Student: What surface does the binder cover? The target is a Bacteroidota sensor of an ECF-type sigma factor, or possibly one domain of it, and the binder is a 90-residue minibinder.

Target: MRQLIAILTLGLLIFTQTQANAQRNDDEEDRWERYRTEKVAFFTTNLDFTPEEAQKFWPVYNQMEKEMGEFQQKRHELEDKVRNVDENLSNKELIKLTREHVALGKTEAEVREKYNEKFLEILPPLKVIKLYKMEYEFRIYMFRKYRDRNRGNNND

Starting binder: SYREQLKDVPERVENASLEEVVDVMIEAARYYGGPDPEHAYNVYKALGEVVKEYSDVSREDLIEELEKRQREAVGGDVVIENLIDLLKSL

The two are predicted to dock like this:
């Protein structure tokens, strides 16, 4: 009886952890899907994309977001290493870390320059300028949306 | 918890000047906030609560200094804009 209770208790604990992890992943994925849906609507409306422009733009923009996301992850990991430096690293490793740290800005600029040229192949230059304005404004728009949602407003 | 990510902030803002508190707020918002707007909102909210608890600097002074920093930023700064929006909403 005691072993059966322990087995059932352990099974319940494992089950609840699995359900919590699955729910968290589904919630996170749903948030990014809604974020993407909002961005597509926001950019399409504010940039007056033709159908041809939209078909060429979104694959390139999605590629840019992927590369920038990978860069931001690497930057965060590097900044964490600097912030929490292992003092047992060799001088050679410390020198390498300093060079990687100061190179972050250059790497980001190179990615942004590459995609600027790709966007100029697809969009009129004025729409490329407006794209950068819309990226700024969209981030503010989404932050305000979450702010307003979390202030307890009810839809009456 | 979002507040627990910010456990280094109290000692940095206690007895700090207005400019130092604002420096800490911008740095922490940028480092801990990230690209997810819901996560960023919750980090910024917790940050505002921690600063209010441990610093004597008023919310109005924080907003005014952040607005000054935003005017000096080339092309504007999303982190600064969102911090201003947060503080005005409190």
């Amino acid at each position: 009886m005691r072993q059966l209770i322990a087995i059932l208790t352990l099974g319940l604990l494992i089950f609840t952890q699995t359900q919590a992890n699955a729910q968290r992943n589904d919630d996170e994925e749903d948030r990014w899907e809604r974020y993407r849906t909002e961005k597509v609507a926001f950019f399409t409306t504010n940039l007056d994309f033709t159908p041809e422009e939209a078909q060429k733009f979104w694959p390139v923009y999605n590629q840019m977001e992927k590369e920038m996301g990978e860069f931001q992850q690497k930057r965060h990991e590097l900044e964490d290493k600097v912030r929490n430096v292992d003092e047992n690293l060799s001088n050679k490793e410390l020198i390498k870390l300093t060079r990687e740290h100061v190179a972050l800005g250059k790497t980001e600029a190179e990615v942004r320059e590459k995609y600027n040229e790709k966007f100029l192949e697809i969009l009129p230059p004025l729409k490329v300028i407006k794209l950068y304005k819309m990226e700024y404004e969209f981030r503010i728009y989404m932050f305000r949306k979450y702010r307003d949602r979390n202030r307890g407003n009810n839809n009456d | 918890s979002y507040r627990e990510q910010l456990k280094d902030v109290p000692e940095r803002v206690e007895n700090a000047s207005l400019e130092e508190v604002v420096d800490v707020m911008i740095e922490a918002a940028r480092y801990y906030g990230g690209p997810d707007p819901e996560h960023a909102y919750n980090v910024y909210k917790a940050l505002g609560e921690v600063v209010k608890e441990y610093s004597d600097v008023s919310r109005e002074d924080l907003i005014e200094e952040l607005e000054k920093r935003q005017r000096e930023a080339v092309g504007g700064d999303v982190v600064i804009e969102n911090l201003i929006d947060l503080l005005k909403s409190l």

Tutor: It covers a helical surface where arginines mingle with aromatic residues, including the target's R31, W32, R83 and the stretch from Y136 to R147. Every structure and binding effect here is computed, not measured.

Student: Do D8E and E38M together improve recognition of the target?

Tutor: No, predicted recognition is about the same. Binder E8 keeps the salt bridge to target R83. In helix 3, M38 gives up salt bridges to target R31 and R149 but still rests against R31 and Y146, so charge there seems dispensable.

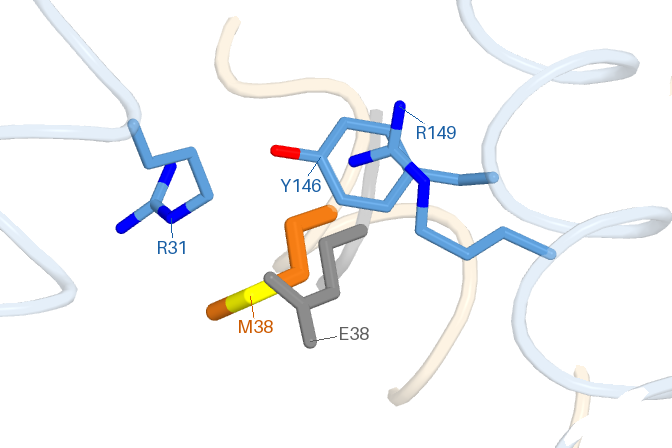
E38M beside target R31, Y146 and R149, with the old side chain gray, the new one orange and target residues blue. Throughout, dashed lines are the polar contacts of just the one model drawn; the text counts only contacts that most of the models share.

Student: Should I expect D8S with Y41F to boost binding?

Tutor: No, expect little change. S8 drops the bridge to target R83, and binder Y31 and Y32 lose hydrogen bonds. F41 keeps the tyrosine's contacts with target F143, R147 and N150 and adds Y146, suggesting the ring matters more than the hydroxyl.

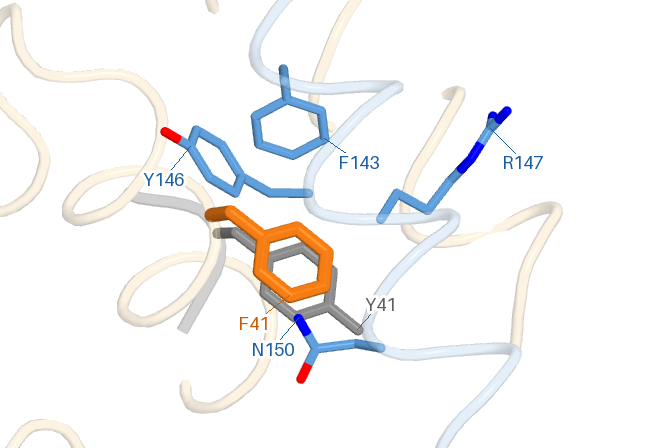
Y41F with target F143, Y146, R147 and N150.

Student: Would a Y31E, D77F variant lose grip?

Tutor: Yes, its predicted grip loosens. Binder Y31, in helix 2, lies against target H76 and R83 and hydrogen-bonds to D80. Glutamate offers only a bridge to R83, which binder D8 and Y32 release. F77 settles against target Y136, apparently without compensating.

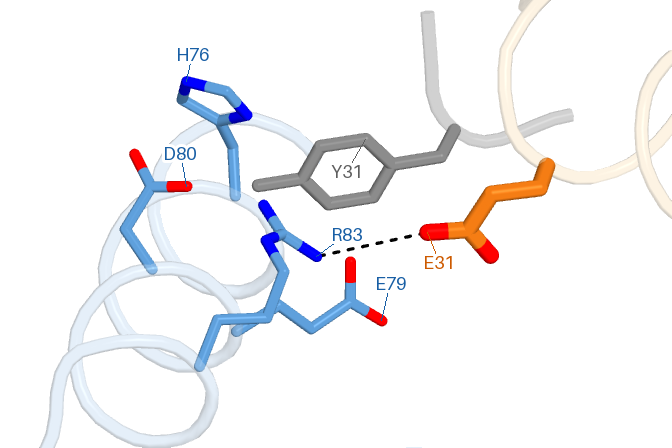
Y31E with target H76, E79, D80 and R83.

Student: If we swap in P37M and L86Y, does the binder hold on any differently?

Tutor: Not really, by prediction. M37 keeps proline's contacts with target Y35, M142 and Y146 and extends to R139 and F143, while Y86 meets F143 as leucine does. Binder Y31 loses its hydrogen bond, which may offset the added packing.

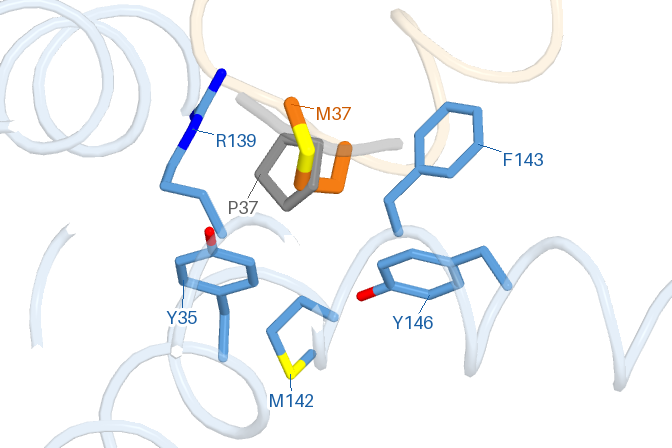
P37M with target Y35, R139, M142, F143 and Y146.

Student: Quick check on G76W with D77L: gain, loss or wash?

Tutor: A large predicted loss. Both original loop residues only graze target Y136, and the variant cannot be placed reliably, so contacts offer no explanation. The loop may need glycine's flexibility or small size.

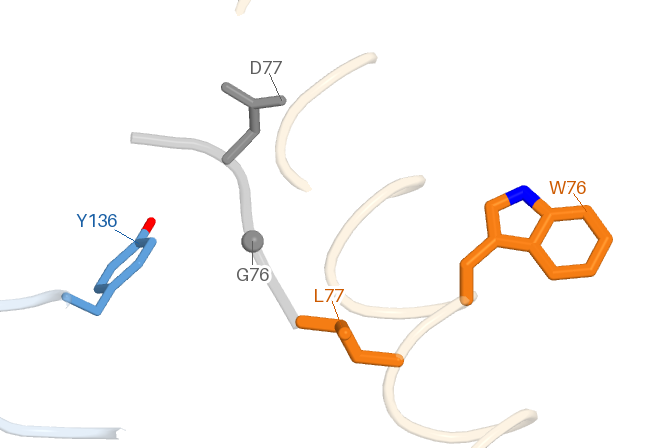
G76W and D77L near target Y136, with the variant laid onto the earlier design's pose.

Student: Is the E81L, S89E variant a stronger binder than the current lead?

Tutor: No, it is predicted to be weaker. In helix 5, L81 still touches target I140 but cannot form glutamate's salt bridge with R144. E89 keeps target R147 and loses R151, and some distant contacts go too, so the blame is uncertain.

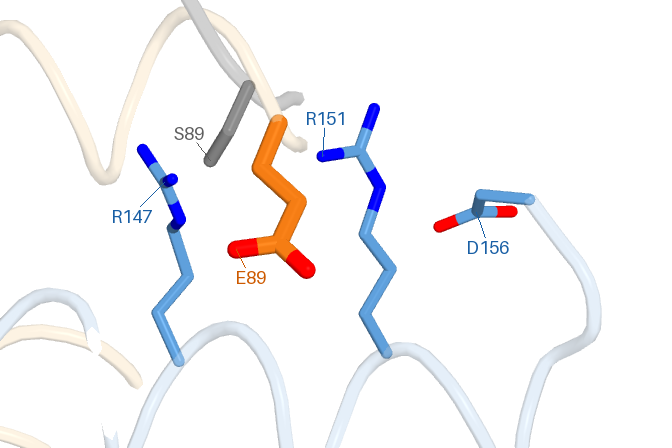
S89E with target R147, R151 and D156.

Student: Do A40R and N82E improve recognition?

Tutor: Yes, predicted recognition improves, and this becomes the current lead. Binder N82 touches target F143; E82 adds I140 and a salt bridge with R139. R40 lies against R139 despite their like charges, where alanine merely brushes F143. Binder E81 and the D77 backbone also gain hydrogen bonds to target Y136. The new bridge is a plausible cause, but neither substitution is tested alone.

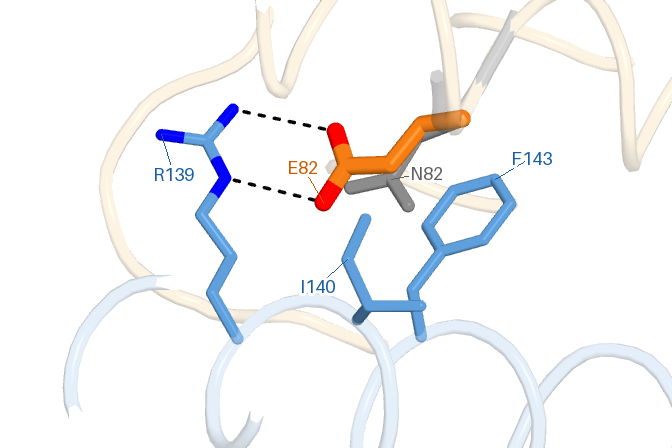
N82E with target R139, I140 and F143.

Student: Should I expect a boost from Y31N with E81F?

Tutor: No, expect a steep decline. N31 hardly reaches target H76 and R83, and the bond to D80 is gone. F81 leans on target I140 and R144, but has neither the salt bridge nor the hydrogen bond to Y136. The binder shifts, perhaps because separate anchors weaken together.

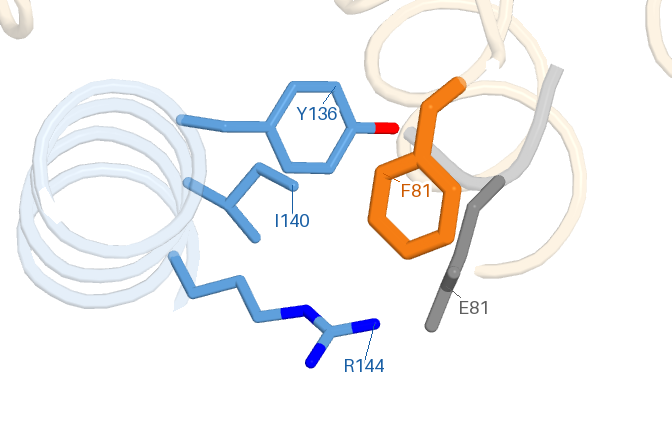
E81F with target Y136, I140 and R144.

Student: Would P35R with E82V cost the binder its grip?

Tutor: Its modelled grip does loosen. Binder P35, in a loop, sits against target W32, whereas arginine only skims G69. V82 retains target F143 but loses I140 and R139, probably because it is short and uncharged.

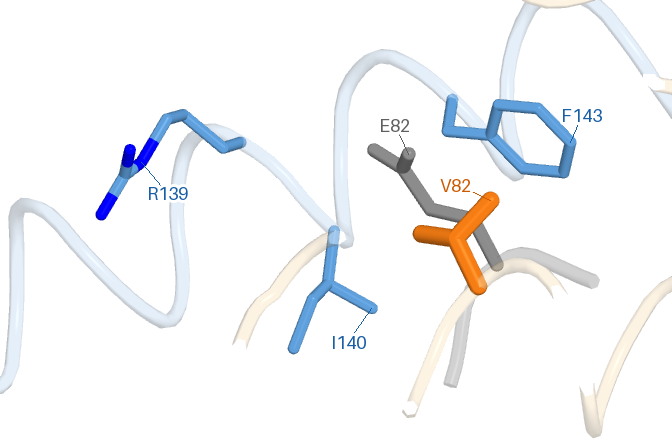
E82V with target R139, I140 and F143.

Student: With K45H and E81L swapped in, does it hold on differently?

Tutor: Yes, its predicted hold weakens. Neither residue at binder position 45 makes lasting contact, which points toward L81. It keeps target I140 but loses R144 and Y136, and binder Q70 and D77 also lose their hydrogen bonds to Y136.

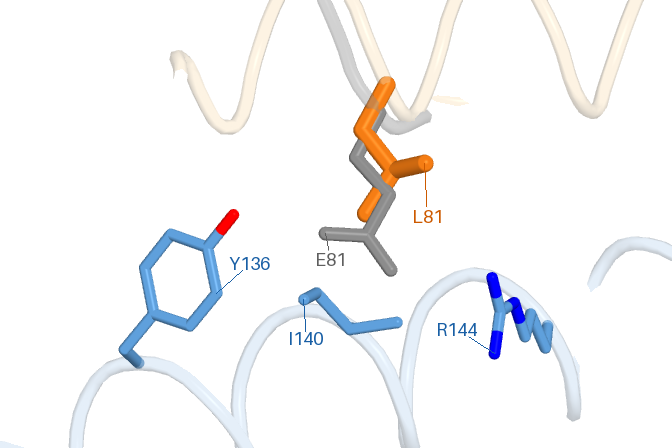
E81L with target Y136, I140 and R144.

Student: P37F with E82F: gain, loss or wash?

Tutor: A predicted loss. F37 spreads onto target R139 and F143, as methionine does. F82 touches both too, but gives up I140 and the salt bridge. The binder shifts and its R40 leaves R139, so the rings may crowd this patch.

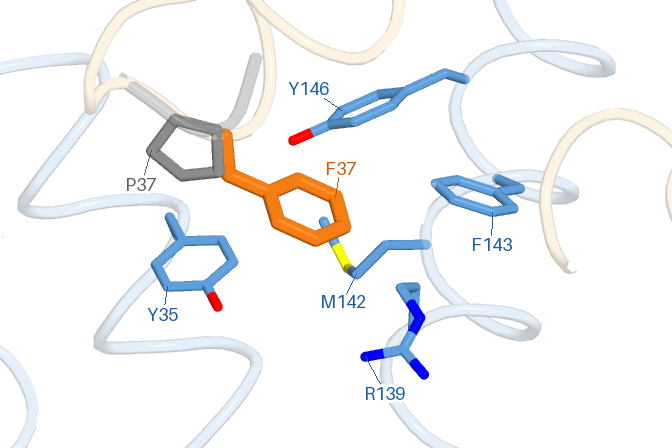
P37F with target Y35, R139, M142, F143 and Y146, with the old binder laid onto the new pose.

Student: Is the V78Q, E81P variant stronger than the current lead?

Tutor: No, weaker by prediction. Q78 keeps valine's contacts with target Y136 and R139 but not I140. P81 touches only I140, forfeiting the bonds to Y136 and R144, and proline may also disturb helix 5.

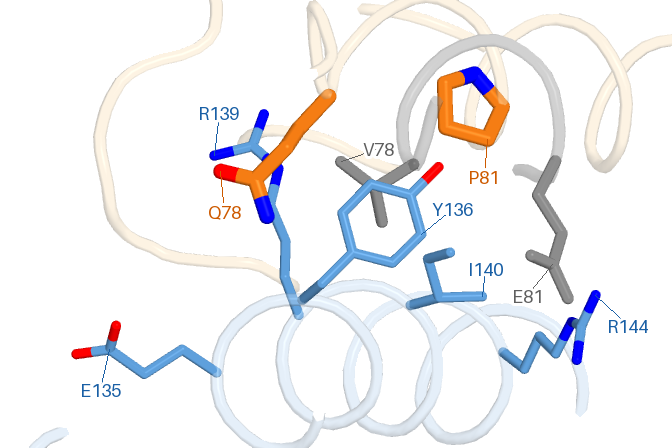
V78Q and E81P with target E135, Y136, R139, I140 and R144.

Student: Do E38Q and D77A improve recognition?

Tutor: No, computed recognition hardly moves. Q38 trades the salt bridge to target R31 for packing and stays against Y146. Binder A77 and Q70 lack the current lead's hydrogen bonds to target Y136, so those seem expendable here.

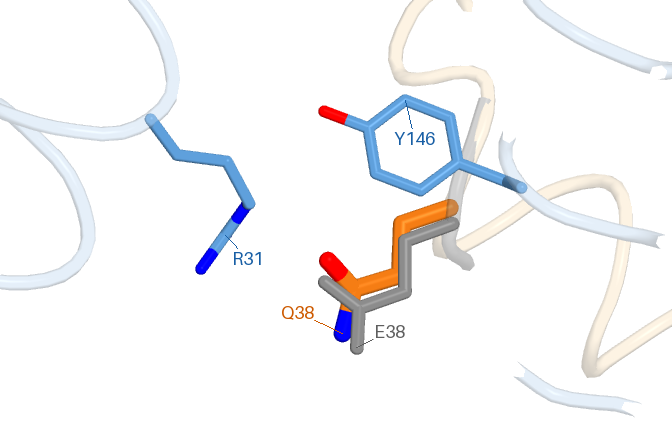
E38Q with target R31 and Y146.

Student: Should I expect V79E with E82Y to boost binding?

Tutor: No, expect a sharp decline. No trustworthy pose emerges, so any reason is conjecture. Tyrosine removes the charge that pairs with target R139. Binder V79 scarcely meets R139 and may instead support the fold, a job glutamate would do poorly.

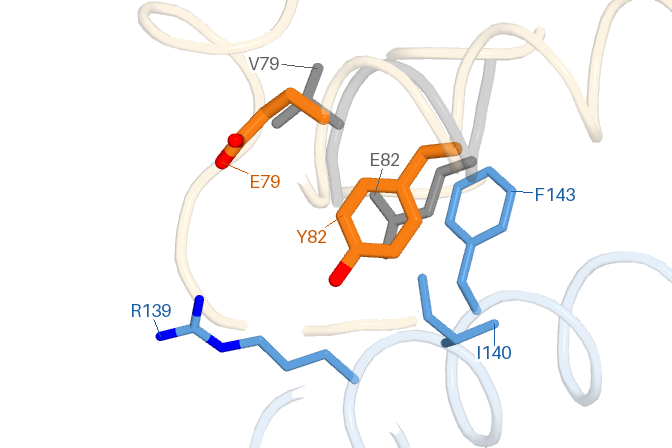
E82Y and V79E with target R139, I140 and F143.

Student: Would a P35F, E82Y variant lose grip?

Tutor: Yes, its predicted grip loosens greatly, even though F35 keeps target W32 and adds Y35. Y82 touches the same target residues as glutamate, R139, I140 and F143, but without the salt bridge, and binder D77 and E81 lose their hydrogen bonds to Y136. Packing alone seems a poor replacement for charge.

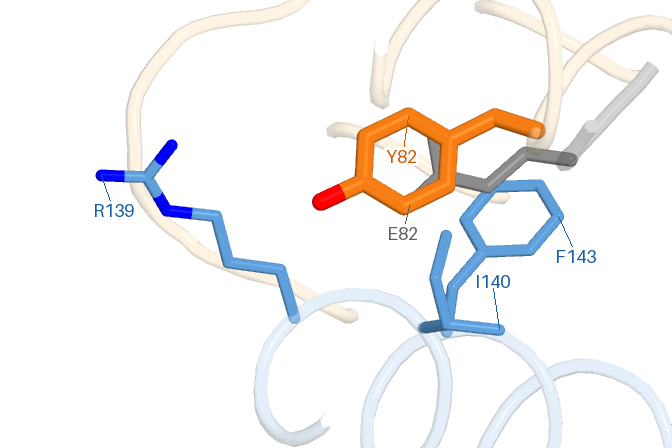
E82Y with target R139, I140 and F143.

Student: If we swap in E38M and V78P, does it hold on differently?

Tutor: Yes, it is predicted to hold on better and becomes the current lead. M38 packs against target R31 and Y146 without the salt bridge. P78 keeps Y136 and R139 but drops I140, and binder R40 gains target F143. These contacts hardly explain the gain. Proline might steady the start of helix 5, and E38M is neutral in the earlier step with D8E, but neither substitution is isolated.

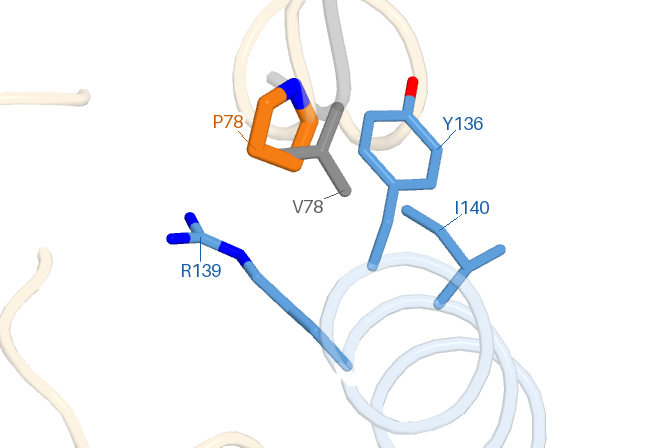
V78P with target Y136, R139 and I140.

Student: Which design comes out best overall?

Tutor: That one, carrying E38M, A40R, V78P and N82E. It is predicted to bind far better than the start, with a confidently modelled interface.

Final binder: SYREQLKDVPERVENASLEEVVDVMIEAARYYGGPDPMHRYNVYKALGEVVKEYSDVSREDLIEELEKRQREAVGGDPVIEELIDLLKSL

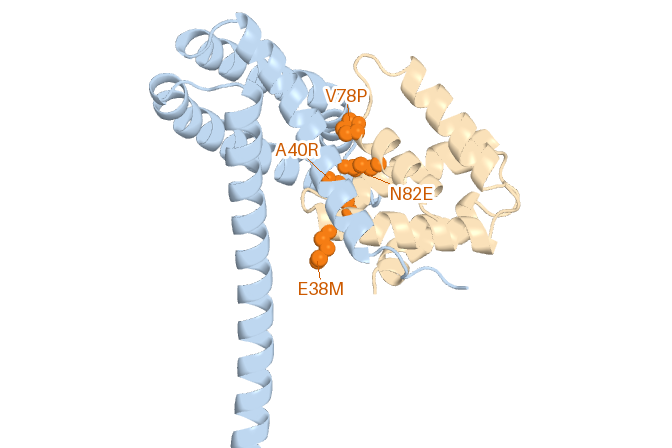
The whole final complex, with the target pale blue, the binder pale orange and side chains that differ from the start as orange spheres.

Student: So what does this target want from a binder?

Tutor: The predictions favor acids on helix 5 that both pack and pair with arginines: binder E81 with target R144 and Y136, and E82 with R139, supported by D85 at R144. They favor binder Y31 against target H76, D80 and R83, and an aromatic ring at 41 against F143 and R147. The best design also has prolines at 35, 37 and 78 resting on target aromatics, R40 against R139 and F143, and methionine at 38, where charge appears optional.

Substitutions always come in pairs here, so single-position lessons are inferences. Still, the predictions argue against replacing Y31 with a smaller polar residue, loading the loop at 76 and 77 with bulky hydrophobics and, most consistently, exchanging E81 or E82 for an uncharged side chain.